# Mutating a nanobody against UPF0235 protein A2359_04885

The starting design is a 121-residue nanobody that sits across several strands and a neighboring loop of the bacterial UPF0235 protein A2359_04885.

Target sequence: MRIYVRVTPRAGKNEVLKISEGEYKVKVTAPPERGRANEKVIELLACHFEVPKSLVKIIAGKTARVKIIDVG

Starting nanobody: QVQLVESGGGLVQAGGSLRLSCAASGRLYLIELMGWFRQAPGKEREFVAVVDTRSGEPDYAHSVKGRFTISRDNAKNTVYLQMNSLKPEDTAVYYCAVILDSEDNNVSVYWGQGTQVTVSS

Predicted complex (target, then binder):
Amino acid sequence: MRIYVRVTPRAGKNEVLKISEGEYKVKVTAPPERGRANEKVIELLACHFEVPKSLVKIIAGKTARVKIIDVG
Amino acid sequence: QVQLVESGGGLVQAGGSLRLSCAASGRLYLIELMGWFRQAPGKEREFVAVVDTRSGEPDYAHSVKGRFTISRDNAKNTVYLQMNSLKPEDTAVYYCAVILDSEDNNVSVYWGQGTQVTVSS
């Protein structure tokens, strides 16, 4: 399954919001540096979709505000 | 709003090459990622390649890495997909795509109309 995610780092809370089918907004409290925000995004999405973290992969946009992510 | 115009598809023999292009117009400042997806008959639309419009960093699907090259003309907000060493498995409709960071901080995906690529053996 492929999803498109807009990420806000240094947010006030961790949150996963579905915008529409396949389109998500993710807020993380983690900072963006050293891949910390991306690690938390993977963790939150794994929990949201009830899959292991190893099945959540950022396939594009690792340094962008929007990401293409494969789940499963 | 963003409008996409694709070109460059066609029929080619295995081992051949094609170059696709996609020009974007409209609210270009919203575009974060731009690139290509494809859909073969009876299959799901799959990721092929994108480029980050700020950094220029490309990402490729494993199946096309080393054979396809995505590039971008910064001045014209146009992306190109150079497809070399084409295989019959590359036969699909190729869709230009843009992934936007909208004004409401929402993600949106806009699709082109698609261009047919057919690779004969």

Numbering runs sequentially along each chain, not by an antibody scheme. All structures and outcomes here are computed, and none has been tested experimentally.

The nanobody's L33 in CDR1 lies against target G61, V66 and I68, while I99, V107 and V109 in CDR3 gather around target Y4. Framework residues F37 and F47 meet target I68, and R45 makes a backbone hydrogen bond to target R2. The nanobody's E32 forms a salt bridge with target R65, and its D101 with target R6 and R65.

Each mutant is compared with the parent sequence, meaning the best design up to that point.

## D52->N and S108->A

What this pair does, basically, is reduce predicted binding. In CDR2, N52 grazes target T63 and A64 just as aspartate does, while in CDR3, A108 loses serine's faint contact with target E23. The nanobody's L33 also leaves target V66, and its N106 leaves target I19. Either mutation could be responsible.

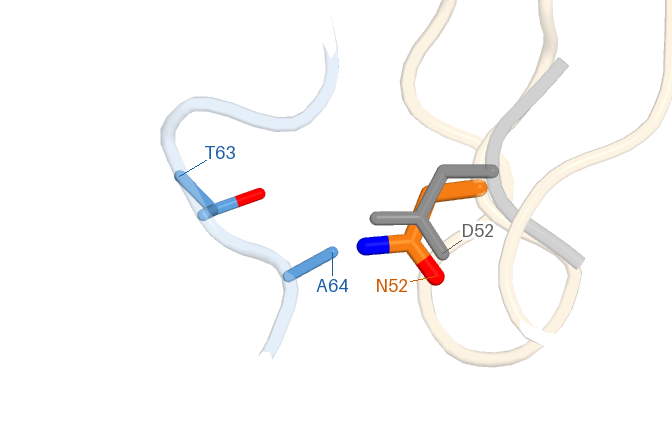
D52->N near target T63 and A64, with the old side chain in gray, the new one in orange and target residues in blue. Throughout, dashed lines are the polar contacts of just the one model drawn; a bond that most other predictions lack is treated as absent in the text.

## D52->S and R54->F

It seems that these CDR2 mutations, placed in the parent sequence, are very unfavorable to predicted binding. Replacing R54 removes a positive charge near target R65, which looks sensible, but it puts a greasy ring beside a polar loop while position 52 shrinks. No reliable binding mode emerges, so the cause stays open.

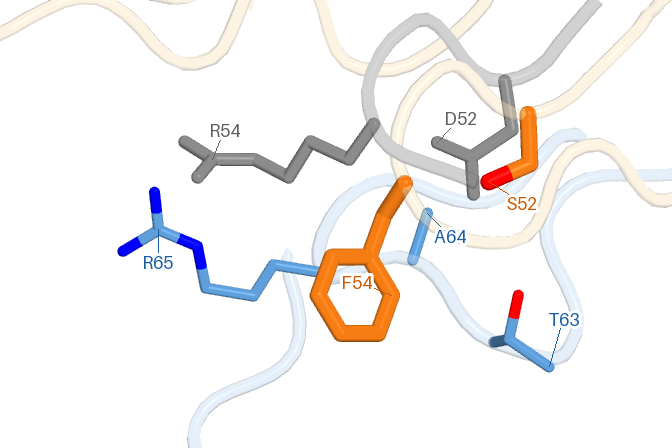
D52->S and R54->F with target T63, A64 and R65.

## R54->K and I99->F

Modeling suggests that, upon these mutations, the nanobody loses affinity. K54 makes no lasting contact. F99 keeps isoleucine's contacts with target Y4 and V66 and reaches I68 too. However, the nanobody's L33 loses target V66, and its F37 and R45 lose target R2, so the ring may gain its reach at its neighbors' expense.

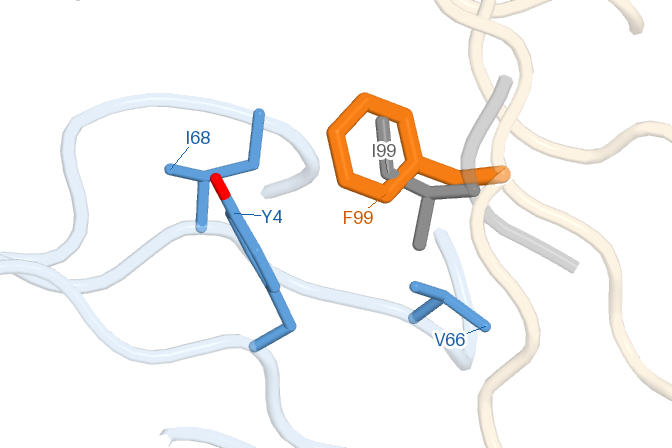
I99->F with target Y4, V66 and I68.

## L100->W and V107->F

Swapped into the parent sequence, these CDR3 changes severely impair predicted binding. In the parent, L100 only brushes target V66, while V107 nestles against target Y4, E23 and V66. The mutant cannot be placed with confidence, perhaps because one or both aromatic rings need more room than the loop offers.

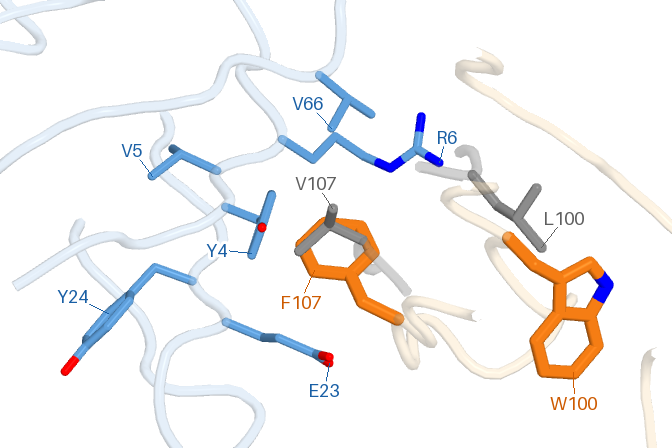
V107->F and L100->W with target Y4, V5, R6, E23, Y24 and V66.

## L33->H and I99->L

What this combination does is sharply reduce predicted binding, leaving no dependable model of the complex. Both original side chains rest on the hydrophobic patch around target V66. Leucine at 99 preserves that chemistry, whereas histidine at 33 is polar and flat. Histidine is the likelier culprit, though the pair cannot establish that.

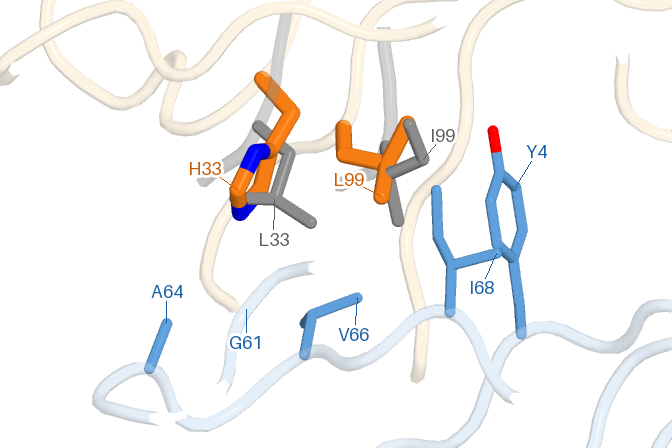
L33->H and I99->L with target Y4, G61, A64, V66 and I68.

## L33->R and N106->P

In the parent sequence, these mutations appear highly unfavorable to predicted binding. Arginine brings a charge to where L33 covers target G61, V66 and I68. Proline restricts the CDR3 backbone where N106 meets target I19. Either could explain why the mutant finds no convincing orientation.

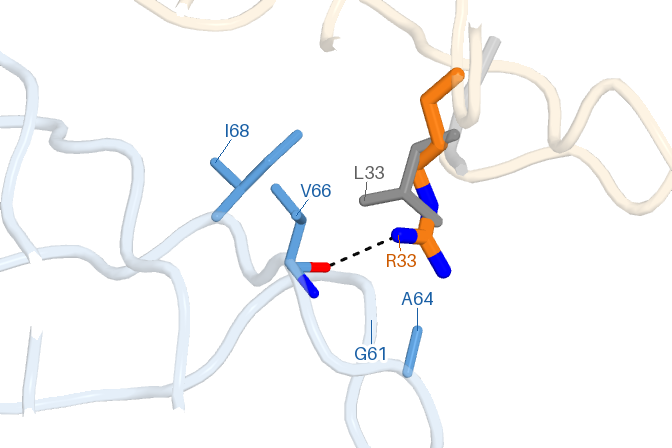
L33->R with target G61, A64, V66 and I68.

## I99->M

Modeling suggests that, upon I99->M alone, the nanobody loses affinity. Like phenylalanine, methionine adds target I68 to the contacts with Y4 and V66. Again the nanobody's L33 slips off target V66 and its R45 loses the hydrogen bond to target R2. Touching more residues need not mean fitting better.

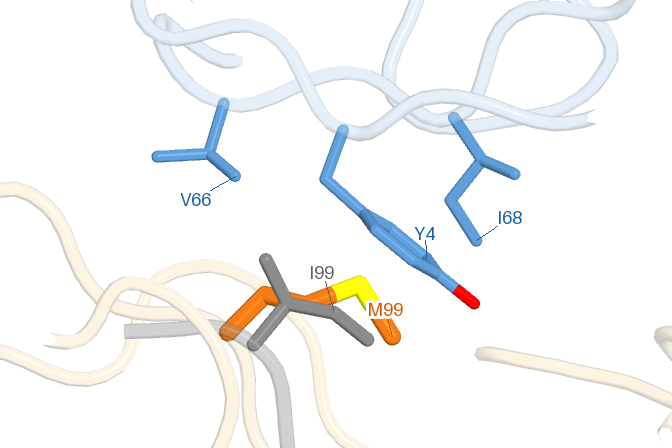
I99->M with target Y4, V66 and I68.

## S108->K

Introduced into the parent sequence, S108->K boosts predicted binding. Serine and lysine both only skim target E23, so the contacts do not explain the gain. Longer-range attraction between lysine and that glutamate is plausible, although no salt bridge appears. This mutant becomes the parent sequence.

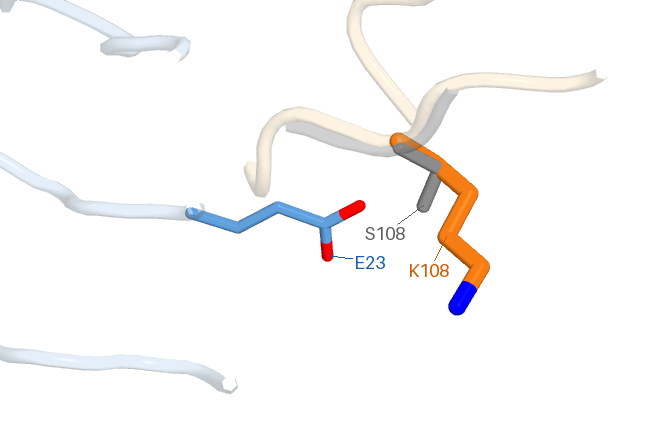
S108->K beside target E23.

## K108->A

What K108->A does, basically, is cut predicted binding steeply. Alanine still grazes target E23, but the interface shifts. The nanobody's V50, D52 and D59 gain contacts with target A60, A64 and G61 respectively, while its L33, R45 and F47 lose target V66, R2 and I68. Lysine's charge or length may help hold the overall orientation, and K108 stays.

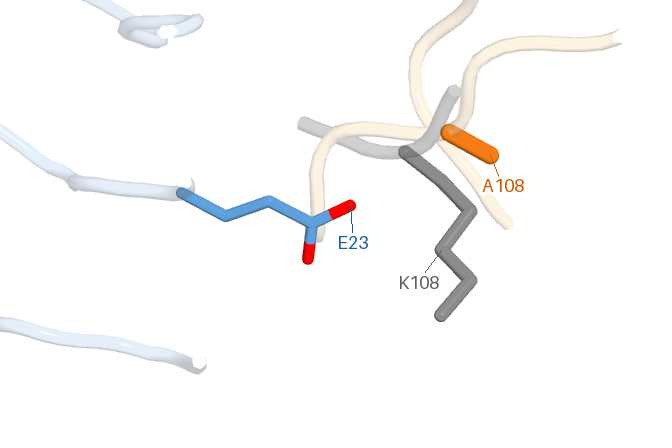
K108->A beside target E23.

## E32->D and D101->E

It seems that exchanging these acids is strongly unfavorable to predicted binding. D32 still touches target V66, and E101 keeps the salt bridge to target R6 but loses the one to R65. The nanobody's L33, N105 and V107 also shed contacts. Both charges are preserved, which suggests that side-chain length matters at one or both sites.

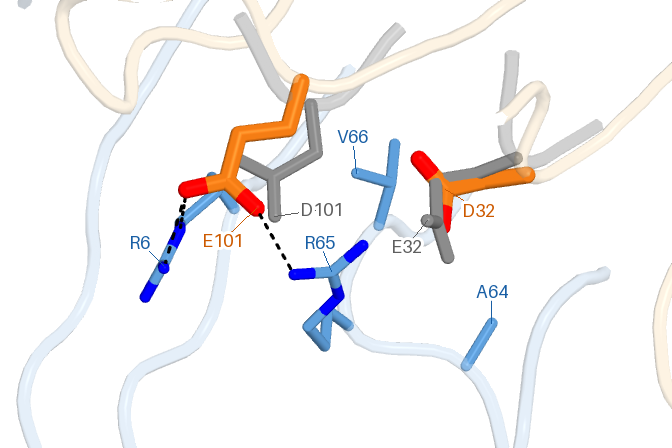
D101->E and E32->D with target R6, A64, R65 and V66.

## L33->I and N105->D

Modeling suggests that, with these mutations, the nanobody loses much of its affinity, and no trustworthy complex forms. Both look mild: isoleucine stays hydrophobic against target V66 and I68, and aspartate might complement target R6, which N105 touches. Yet isoleucine branches closer to the backbone, and D105 adds charge to an already acidic loop. Their effects cannot be separated.

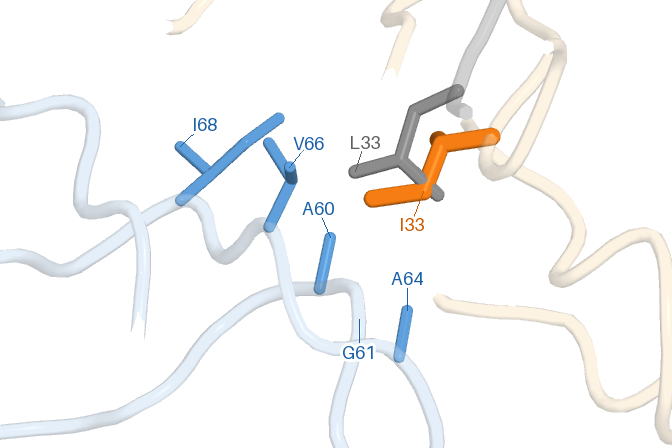
L33->I with target A60, G61, A64, V66 and I68.

## L100->F

Swapped in alone, L100->F greatly impairs predicted binding. The ring loses leucine's light touch on target V66. The nanobody's D59 gains a salt bridge to target K62, but its F37 loses target R2 and its N106 loses a hydrogen bond to target K25. As perhaps with tryptophan, bulk here may act indirectly by reshaping CDR3.

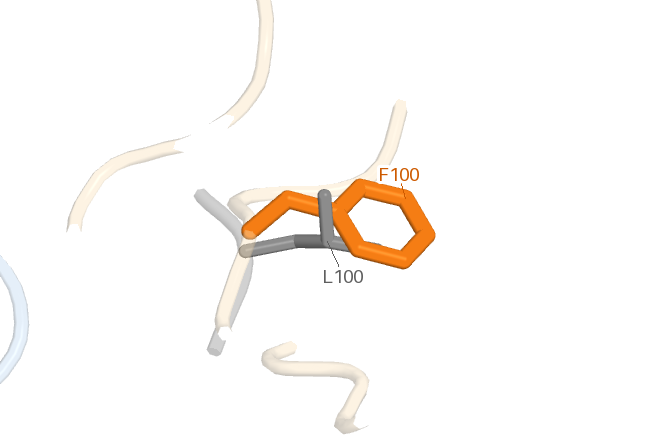
L100->F, with no target residue close enough to be drawn.

## R54->Y and D101->T

What these mutations do is lower predicted binding. Y54 gives up arginine's marginal contact with target R65. T101 hydrogen-bonds to target R6 but, being neutral, cannot keep aspartate's salt bridges to R6 and R65. The lost charge pairing may contribute, though tyrosine could too.

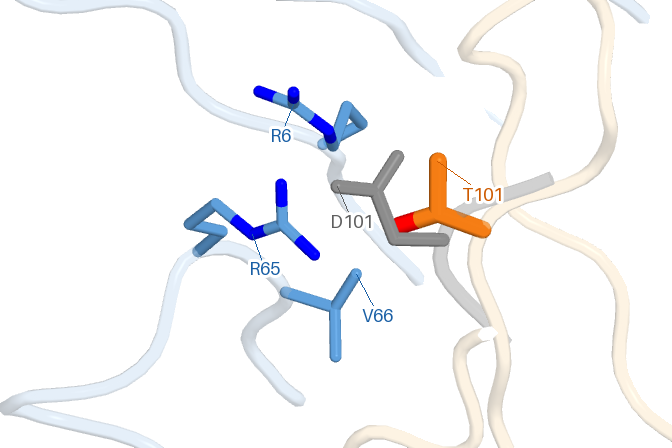
D101->T with target R6, R65 and V66.

## D101->V and V107->P

This pair, placed in the parent sequence, seems roughly inconsequential for predicted binding. V101 trades the salt bridges for packing against target R6 and V66. P107 keeps most of valine's contacts, losing target V5, and the nanobody's K108 now forms a salt bridge with target E23. Gains may offset losses, so the charge at 101 appears dispensable in this combination. The parent sequence is retained.

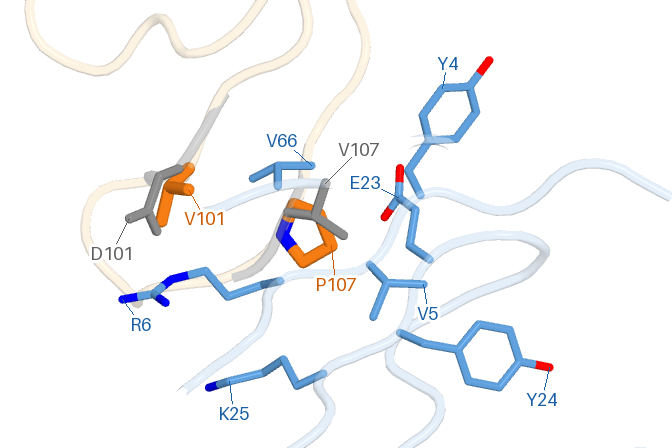
V107->P and D101->V with target Y4, V5, R6, E23, Y24, K25 and V66.

## L28->T and N105->Q

Modeling suggests that, upon these mutations, the nanobody gains affinity. Position 28 in CDR1 has no persistent target contact either way, and Q105 rests against target R6 as asparagine does. The nanobody's D59 gains a hydrogen bond to the backbone of target G61, but poorer mutants show that too, so the contacts leave the gain unexplained. Both mutations join the parent sequence.

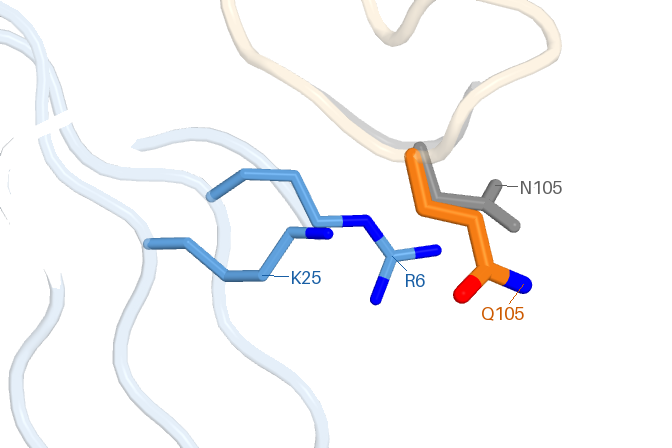
N105->Q with target R6 and K25.

## I99->L and L100->V

Swapped into the parent sequence, these changes boost predicted binding. L99 contacts target Y4 and V66 and extends to I68, this time without displacing the nanobody's L33. The smaller V100 still just brushes target V66. The nanobody's D104 gains a backbone hydrogen bond to target K25, and its V107 gains contact with target R6. CDR3 may settle more comfortably, though neither mutation can take sole credit. Both are carried forward.

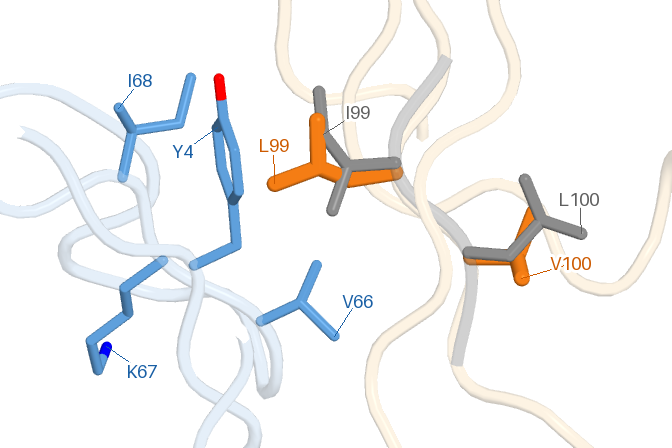
I99->L and L100->V with target Y4, V66, K67 and I68.

## P58->K

What P58->K does, basically, is leave predicted binding about as it was. Neither side chain at this CDR2 position engages the target consistently. The neighboring E57 gains a hydrogen bond to target T63 without evident benefit, and the parent sequence keeps P58.

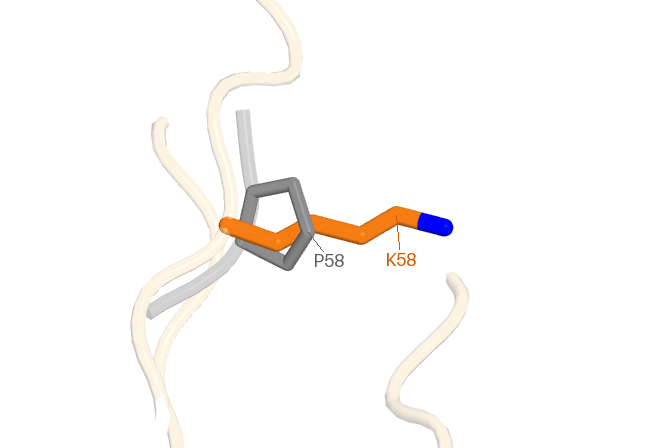
P58->K, with no target residue near enough to be shown.

## The resulting design

The best design carries L28->T, I99->L, L100->V, N105->Q and S108->K. It is predicted to bind far better than the start, with a confidently modeled interface.

Final nanobody: QVQLVESGGGLVQAGGSLRLSCAASGRTYLIELMGWFRQAPGKEREFVAVVDTRSGEPDYAHSVKGRFTISRDNAKNTVYLQMNSLKPEDTAVYYCAVLVDSEDQNVKVYWGQGTQVTVSS

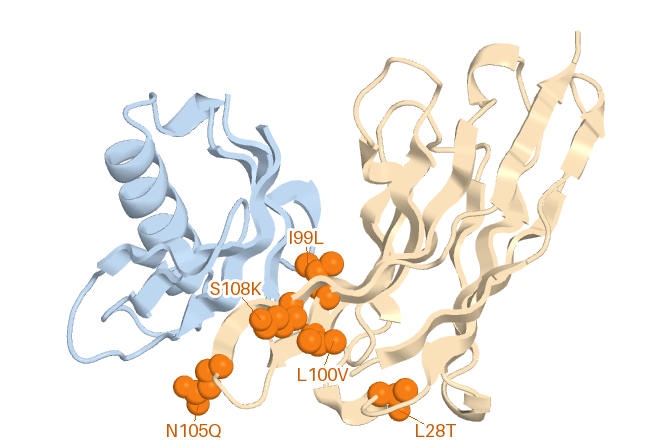
The whole final complex, with the target in pale blue, the nanobody in pale orange and side chains that differ from the start as orange spheres.

## What this target wants from a binder

The predictions favor close-fitting hydrophobic cover over target Y4, V66 and I68. The nanobody supplies it with aliphatic L33, L99, V107 and V109, flanked by aromatic F37 and F47 in the framework. Leucine at 99 does well alongside valine at 100.

At the polar rim, the predictions favor lysine at 108 near target E23. Aspartate at 101 suits target R6 and R65, though valine is tolerated together with proline at 107. Polar D104, Q105 and N106 hydrogen-bond to target K25, partly through backbone atoms.

The predictions argue against methionine at 99, phenylalanine at 100 and alanine at 108. Aromatic rings at 54, 99 or 107 and every replacement tried for L33 also fare poorly, although only in pairs. Overall, they favor modest changes that preserve the existing fit over larger side chains in the hydrophobic center.